User: The target is a calponin-homology domain of fimbrin, an actin-bundling protein, from Dictyostelium discoideum.

Its sequence: DEEKVAYIDWINNCLAKDVDLKSRLPIPEDGDKFFAACNDGLLLCKLINDAVPDTIDERVLNKKNLNAFRINENQVLCINSAKAIGCNVVNIGAGDLVEGRAHLIMGLTWQIIKIGL

The starting minibinder, 73 residues long: QDPLEDQRIEAYRSFLARVENLPRLTEPEFEALQEAYQHAERLARVSDDPEDREPLAEILRRLEERLAARRAQ

Where is the site?

Reply: It is a mostly helical patch of the target, running from Asn67 in a loop through Phe69, Asn72 and Glu73 to Asn80. The binder's first two helices face it. All structures and changes in binding here come from computation, with nothing measured. Each candidate is built from, and compared with, the best design so far, called the reference.

User: What does the binder substitution A36I do?

Reply: Ala36, in helix 2, rests against the target's Phe69. The candidate comes out far behind in the prediction, with no reliable placement on the target. Branched isoleucine probably needs more room than the ring leaves.

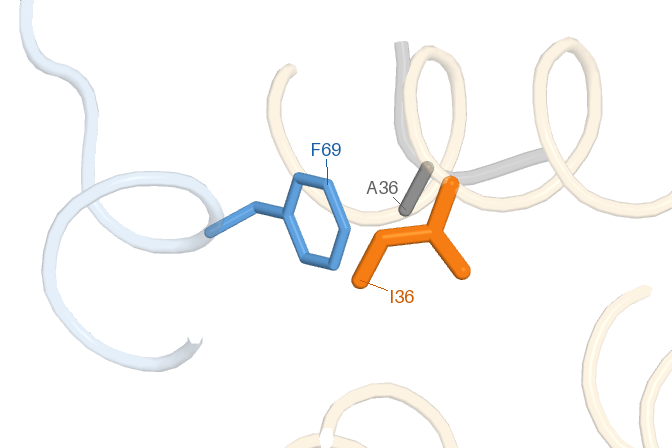
A36I beside target Phe69, with the old side chain gray, the new one orange and target residues blue. The close-ups each come from a single predicted structure, whose polar contacts are dashed; some don't hold up in repeat predictions, and the text doesn't count them.

User: And Y12L?

Reply: Tyr12, in helix 1, also touches target Phe69. This candidate comes out ahead in the prediction and becomes the reference. Leucine keeps the contact, so a smaller, nonpolar side chain may simply fit the ring better.

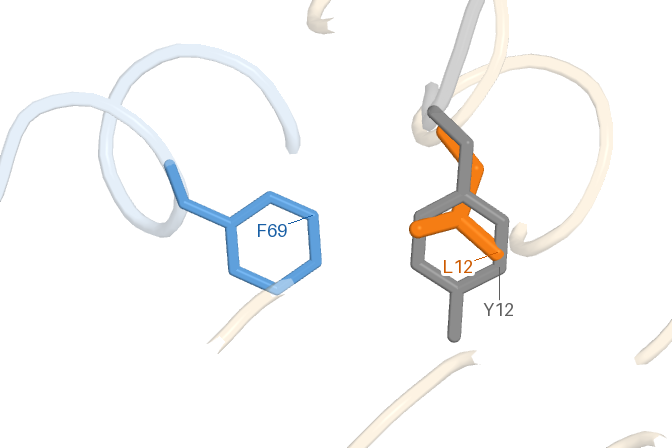
Y12L next to target Phe69.

User: What about E10R with A32Y?

Reply: Glu10, in helix 1, touches target Val76 and hydrogen-bonds to Asn80, while Ala32, in helix 2, meets target Asn67. The prediction puts the pair far behind, without a convincing bound arrangement. The charge reversal, the bulky tyrosine or both could be responsible.

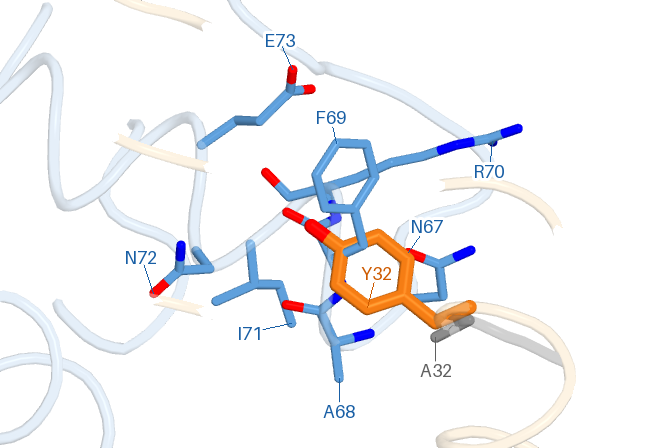
A32Y overlaid on the reference pose, near target Asn67 through Glu73.

User: How does E35D fare?

Reply: Glu35, in helix 2, hydrogen-bonds to target Asn67, lies against Phe69 and Arg70, and forms a salt bridge with that arginine. The candidate comes out about level, so the reference stands. The shorter aspartate keeps both polar links but loses the packing. A new hydrogen bond from binder His39 to target Glu73 may compensate.

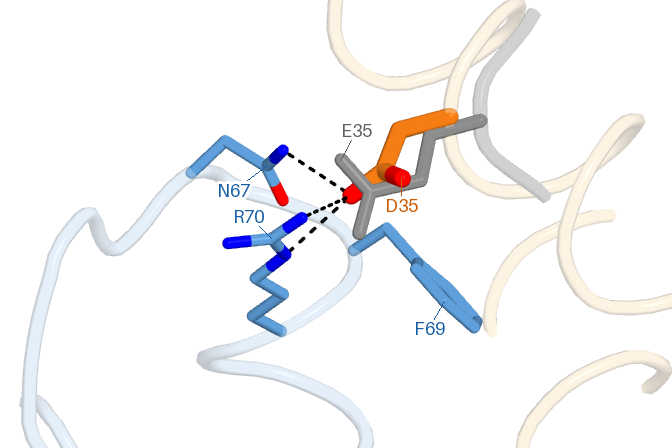
E35D with target Asn67, Phe69 and Arg70.

User: What happens with F15I and A32I together?

Reply: Phe15, in helix 1, contacts target Ala68, Phe69 and Asn72, and binder Ala32 sits against target Asn67. This pair falls far behind in the prediction, and its position on the target is uncertain. Losing the broad ring or crowding the target's loop might explain it, but the effects cannot be separated.

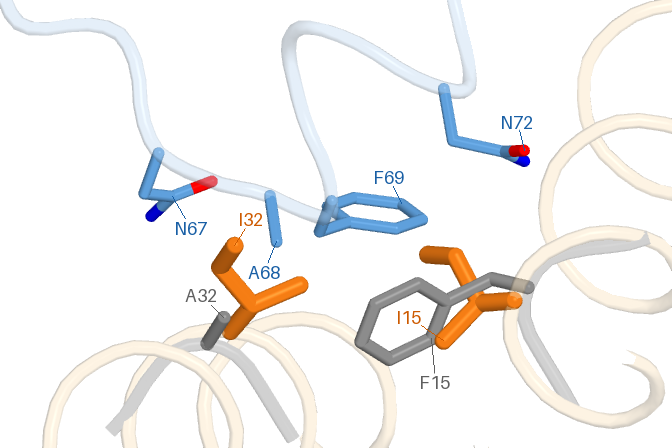
F15I and A32I overlaid on the reference pose, with target Asn67, Ala68, Phe69 and Asn72.

User: And Q7H with R18F?

Reply: Both are in helix 1. Gln7 touches target Leu77 and hydrogen-bonds to Asn80, while Arg18 only grazes target Asn72 and Val98. The candidate comes out ahead in the prediction, and both substitutions join the reference. His7 lies against target Val76 and Leu77, and Phe18 against target Ala68. Added nonpolar contact plausibly outweighs losing Gln7's hydrogen bond and a backbone one between binder Ala11 and target Asn72, though neither substitution can be credited alone.

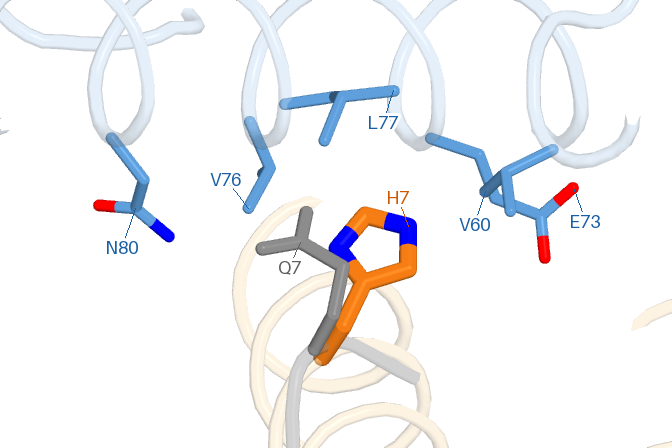
Q7H among target Val60, Glu73, Val76, Leu77 and Asn80.

User: What does F15W do?

Reply: Binder Phe15 still lies across target Ala68, Phe69 and Asn72. Tryptophan lands far behind in the prediction, and no dependable complex emerges. Although aromatic, its double ring is probably too large for this space.

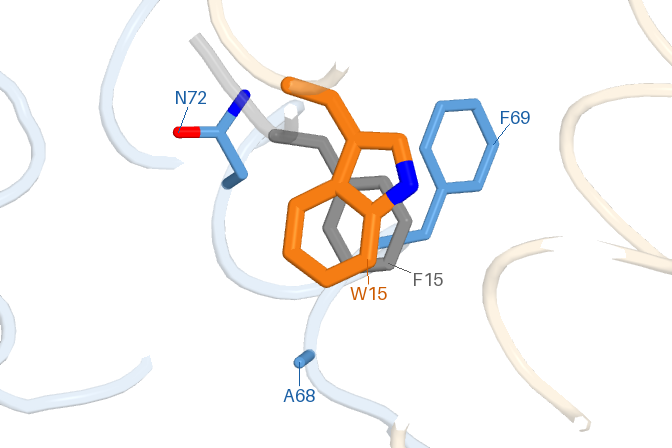
F15W beside target Ala68, Phe69 and Asn72.

User: How about A32R?

Reply: Binder Ala32 touches Asn67 in the target's loop. The candidate comes out far behind, with no clear docking position. The likely difficulty is fitting a long, charged side chain where a methyl group sits.

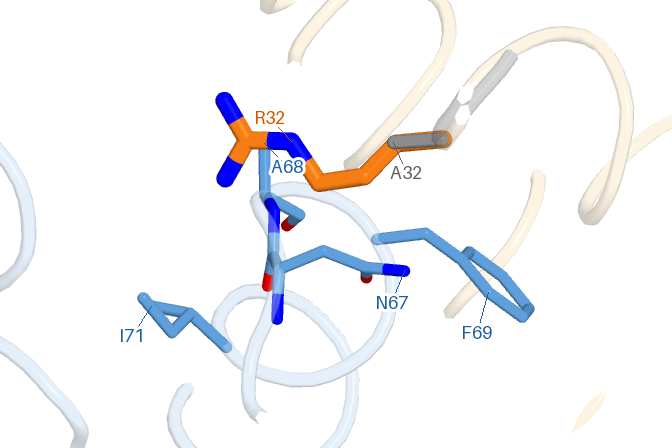
A32R overlaid on the reference pose, with target Asn67, Ala68, Phe69 and Ile71.

User: And F15L?

Reply: This replaces the binder ring that meets target Ala68, Phe69 and Asn72. The prediction leaves it far behind and cannot place it reliably. Since both smaller leucine and larger tryptophan fare badly, the site seems to need phenylalanine's particular size and flat shape.

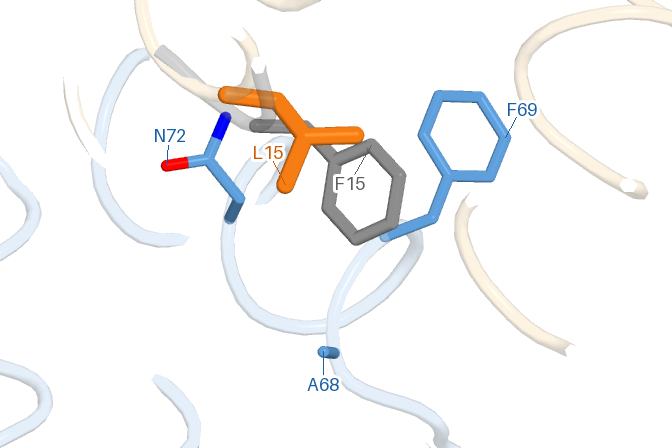
F15L facing target Ala68, Phe69 and Asn72.

User: What comes of H39M?

Reply: His39, in helix 2, leans on target Phe69. Methionine comes out ahead in the prediction and is carried into the reference. It keeps that contact, and binder Arg8 gains a salt bridge to target Glu73. A flexible, nonpolar chain may mould to the ring better, and the new bridge may also help.

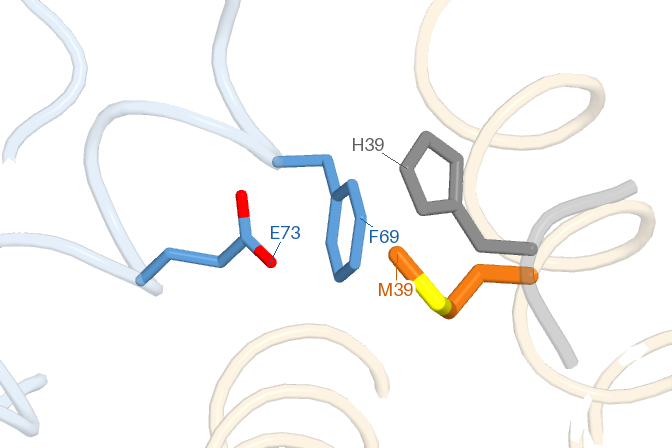
H39M near target Phe69 and Glu73.

User: What about E35D combined with A36G?

Reply: Binder Glu35 engages target Asn67, Phe69 and Arg70, and binder Ala36 touches that same Phe69. Together the substitutions come out far behind. Asp35 retains the hydrogen bond and salt bridge but leaves Phe69, and Gly36 hardly reaches the ring, although binder Ala32 gains contact with target Ala68. Looser packing around Phe69 is a plausible cause, and glycine may also destabilize the helix.

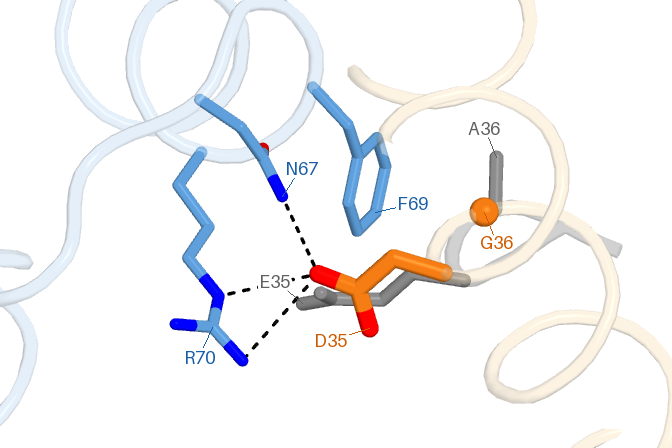
E35D and A36G with target Asn67, Phe69 and Arg70.

User: And E35D alone, on the present reference?

Reply: Binder Glu35 has its polar links to target Asn67 and Arg70 and its contact with Phe69. This time aspartate comes out behind in the prediction. The polar links survive but the Phe69 contact goes, while binder Phe15 gains a backbone hydrogen bond to target Asn72 and binder Ala32 reaches target Ala68. Perhaps the loss now matters because Met39 cannot supply the hydrogen bond His39 offers. The larger setback of the previous pair suggests that A36G carries its own cost.

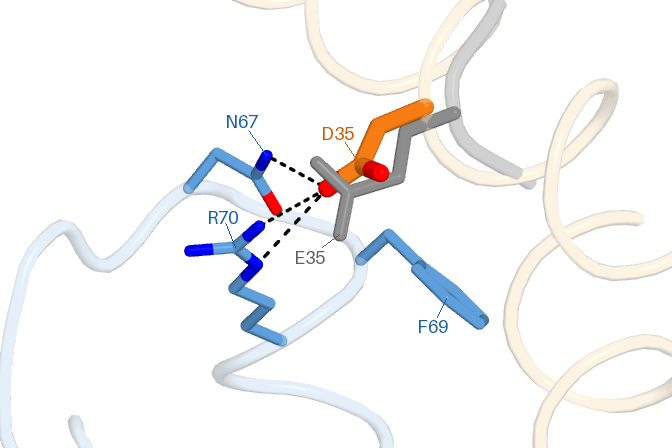
E35D beside target Asn67, Phe69 and Arg70.

User: How does A11S do?

Reply: Ala11, in helix 1, sits against target Glu73. The prediction is essentially unchanged, so alanine stays. Serine makes the same contact, and its hydroxyl apparently adds little.

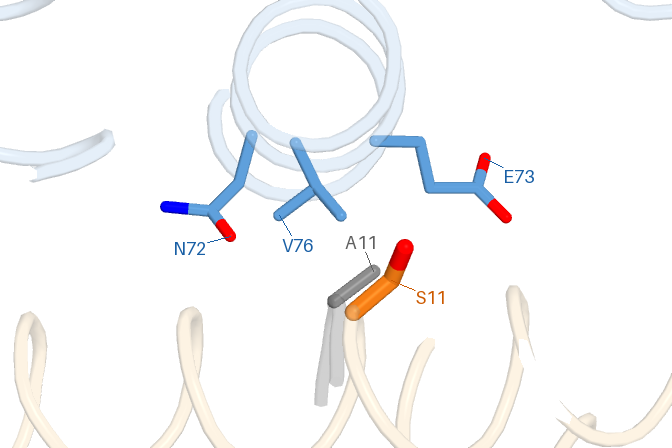
A11S near target Asn72, Glu73 and Val76.

User: What if Q1N accompanies A11S?

Reply: Gln1, in the loop at the binder's start, has no lasting target contact, and Ala11 touches target Glu73. The candidate comes out roughly even and is not kept. Ser11 holds that contact and Asn1 finds no steady partner, which probably explains the tie.

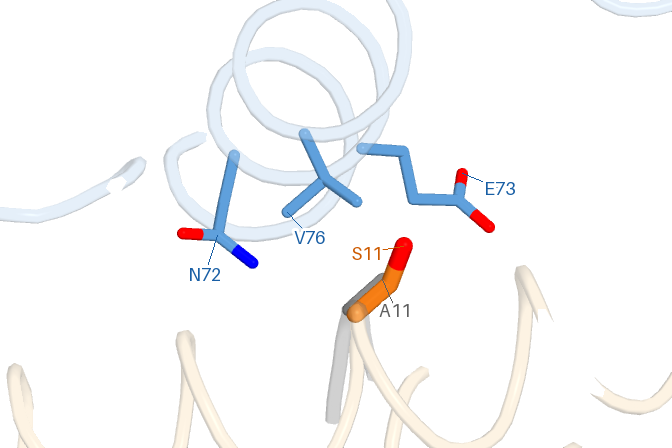
A11S in this candidate, with target Asn72, Glu73 and Val76.

User: And A11S with E51R?

Reply: Binder Ala11 meets target Glu73, while Glu51, in helix 3, has no stable contact with the target. The prediction is again about level, leaving the reference in place. Ser11 still touches Glu73, and Arg51 does not engage. Binder Phe15 gains a backbone hydrogen bond to target Asn72, without evident benefit.

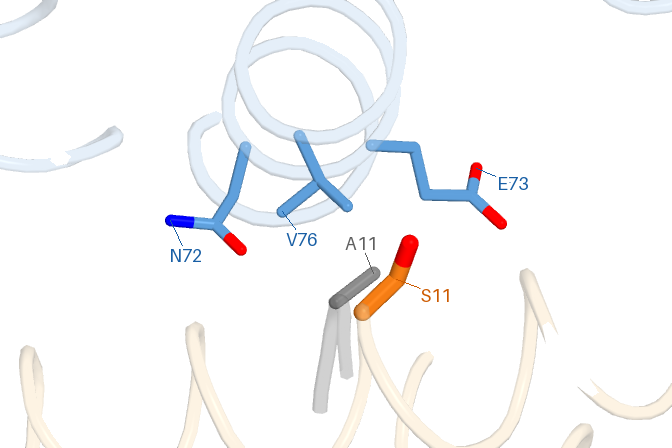
A11S alongside target Asn72, Glu73 and Val76.

User: What does A32F do?

Reply: Binder Ala32 rests on target Asn67. Phenylalanine comes out far behind in the prediction, with no trustworthy bound structure. As arginine alone fares similarly, size is a likelier problem than charge.

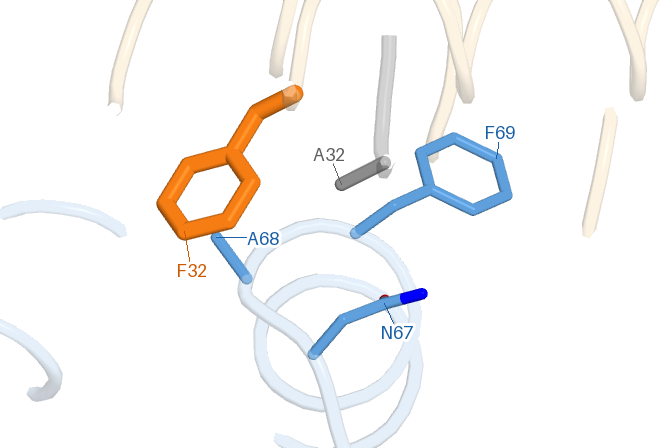
A32F next to target Asn67, Ala68 and Phe69.

User: Which design is best overall?

Reply: The one carrying Q7H, Y12L, R18F and H39M. It comes out far ahead of the start in the prediction, and its interface is modelled with confidence.

Its sequence: QDPLEDHRIEALRSFLAFVENLPRLTEPEFEALQEAYQMAERLARVSDDPEDREPLAEILRRLEERLAARRAQ

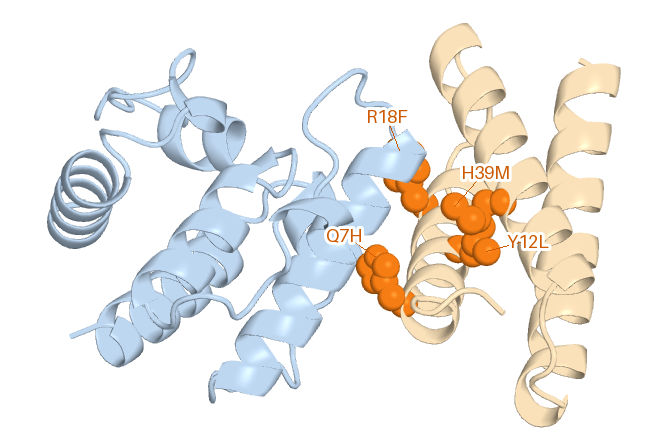
The whole final complex, with the target pale blue, the binder pale orange and side chains that differ from the start as orange spheres.

User: What does this target want from a binder?

Reply: The predictions favor a close, largely nonpolar fit around target Phe69, supplied by binder Leu12, Phe15, Ala36 and Met39. They prefer phenylalanine at binder position 15 and alanine at 32 and 36. At 35 they favor glutamate, which reaches that ring while bonding to target Asn67 and Arg70.

Along helix 1, His7 and Phe18 are favored as a pair, covering target Val76, Leu77 and Ala68. Binder Arg8, Glu10 and Ser14 add polar links to target Glu73, Asn80 and Asn72 respectively, though none is tested alone. Binder position 11 accepts alanine or serine, and the substitutions at 1 and 51 make little apparent difference.

The predictions argue against bulk at binder position 32, isoleucine or glycine at 36, replacing Phe15, and shortening Glu35 in the final interface.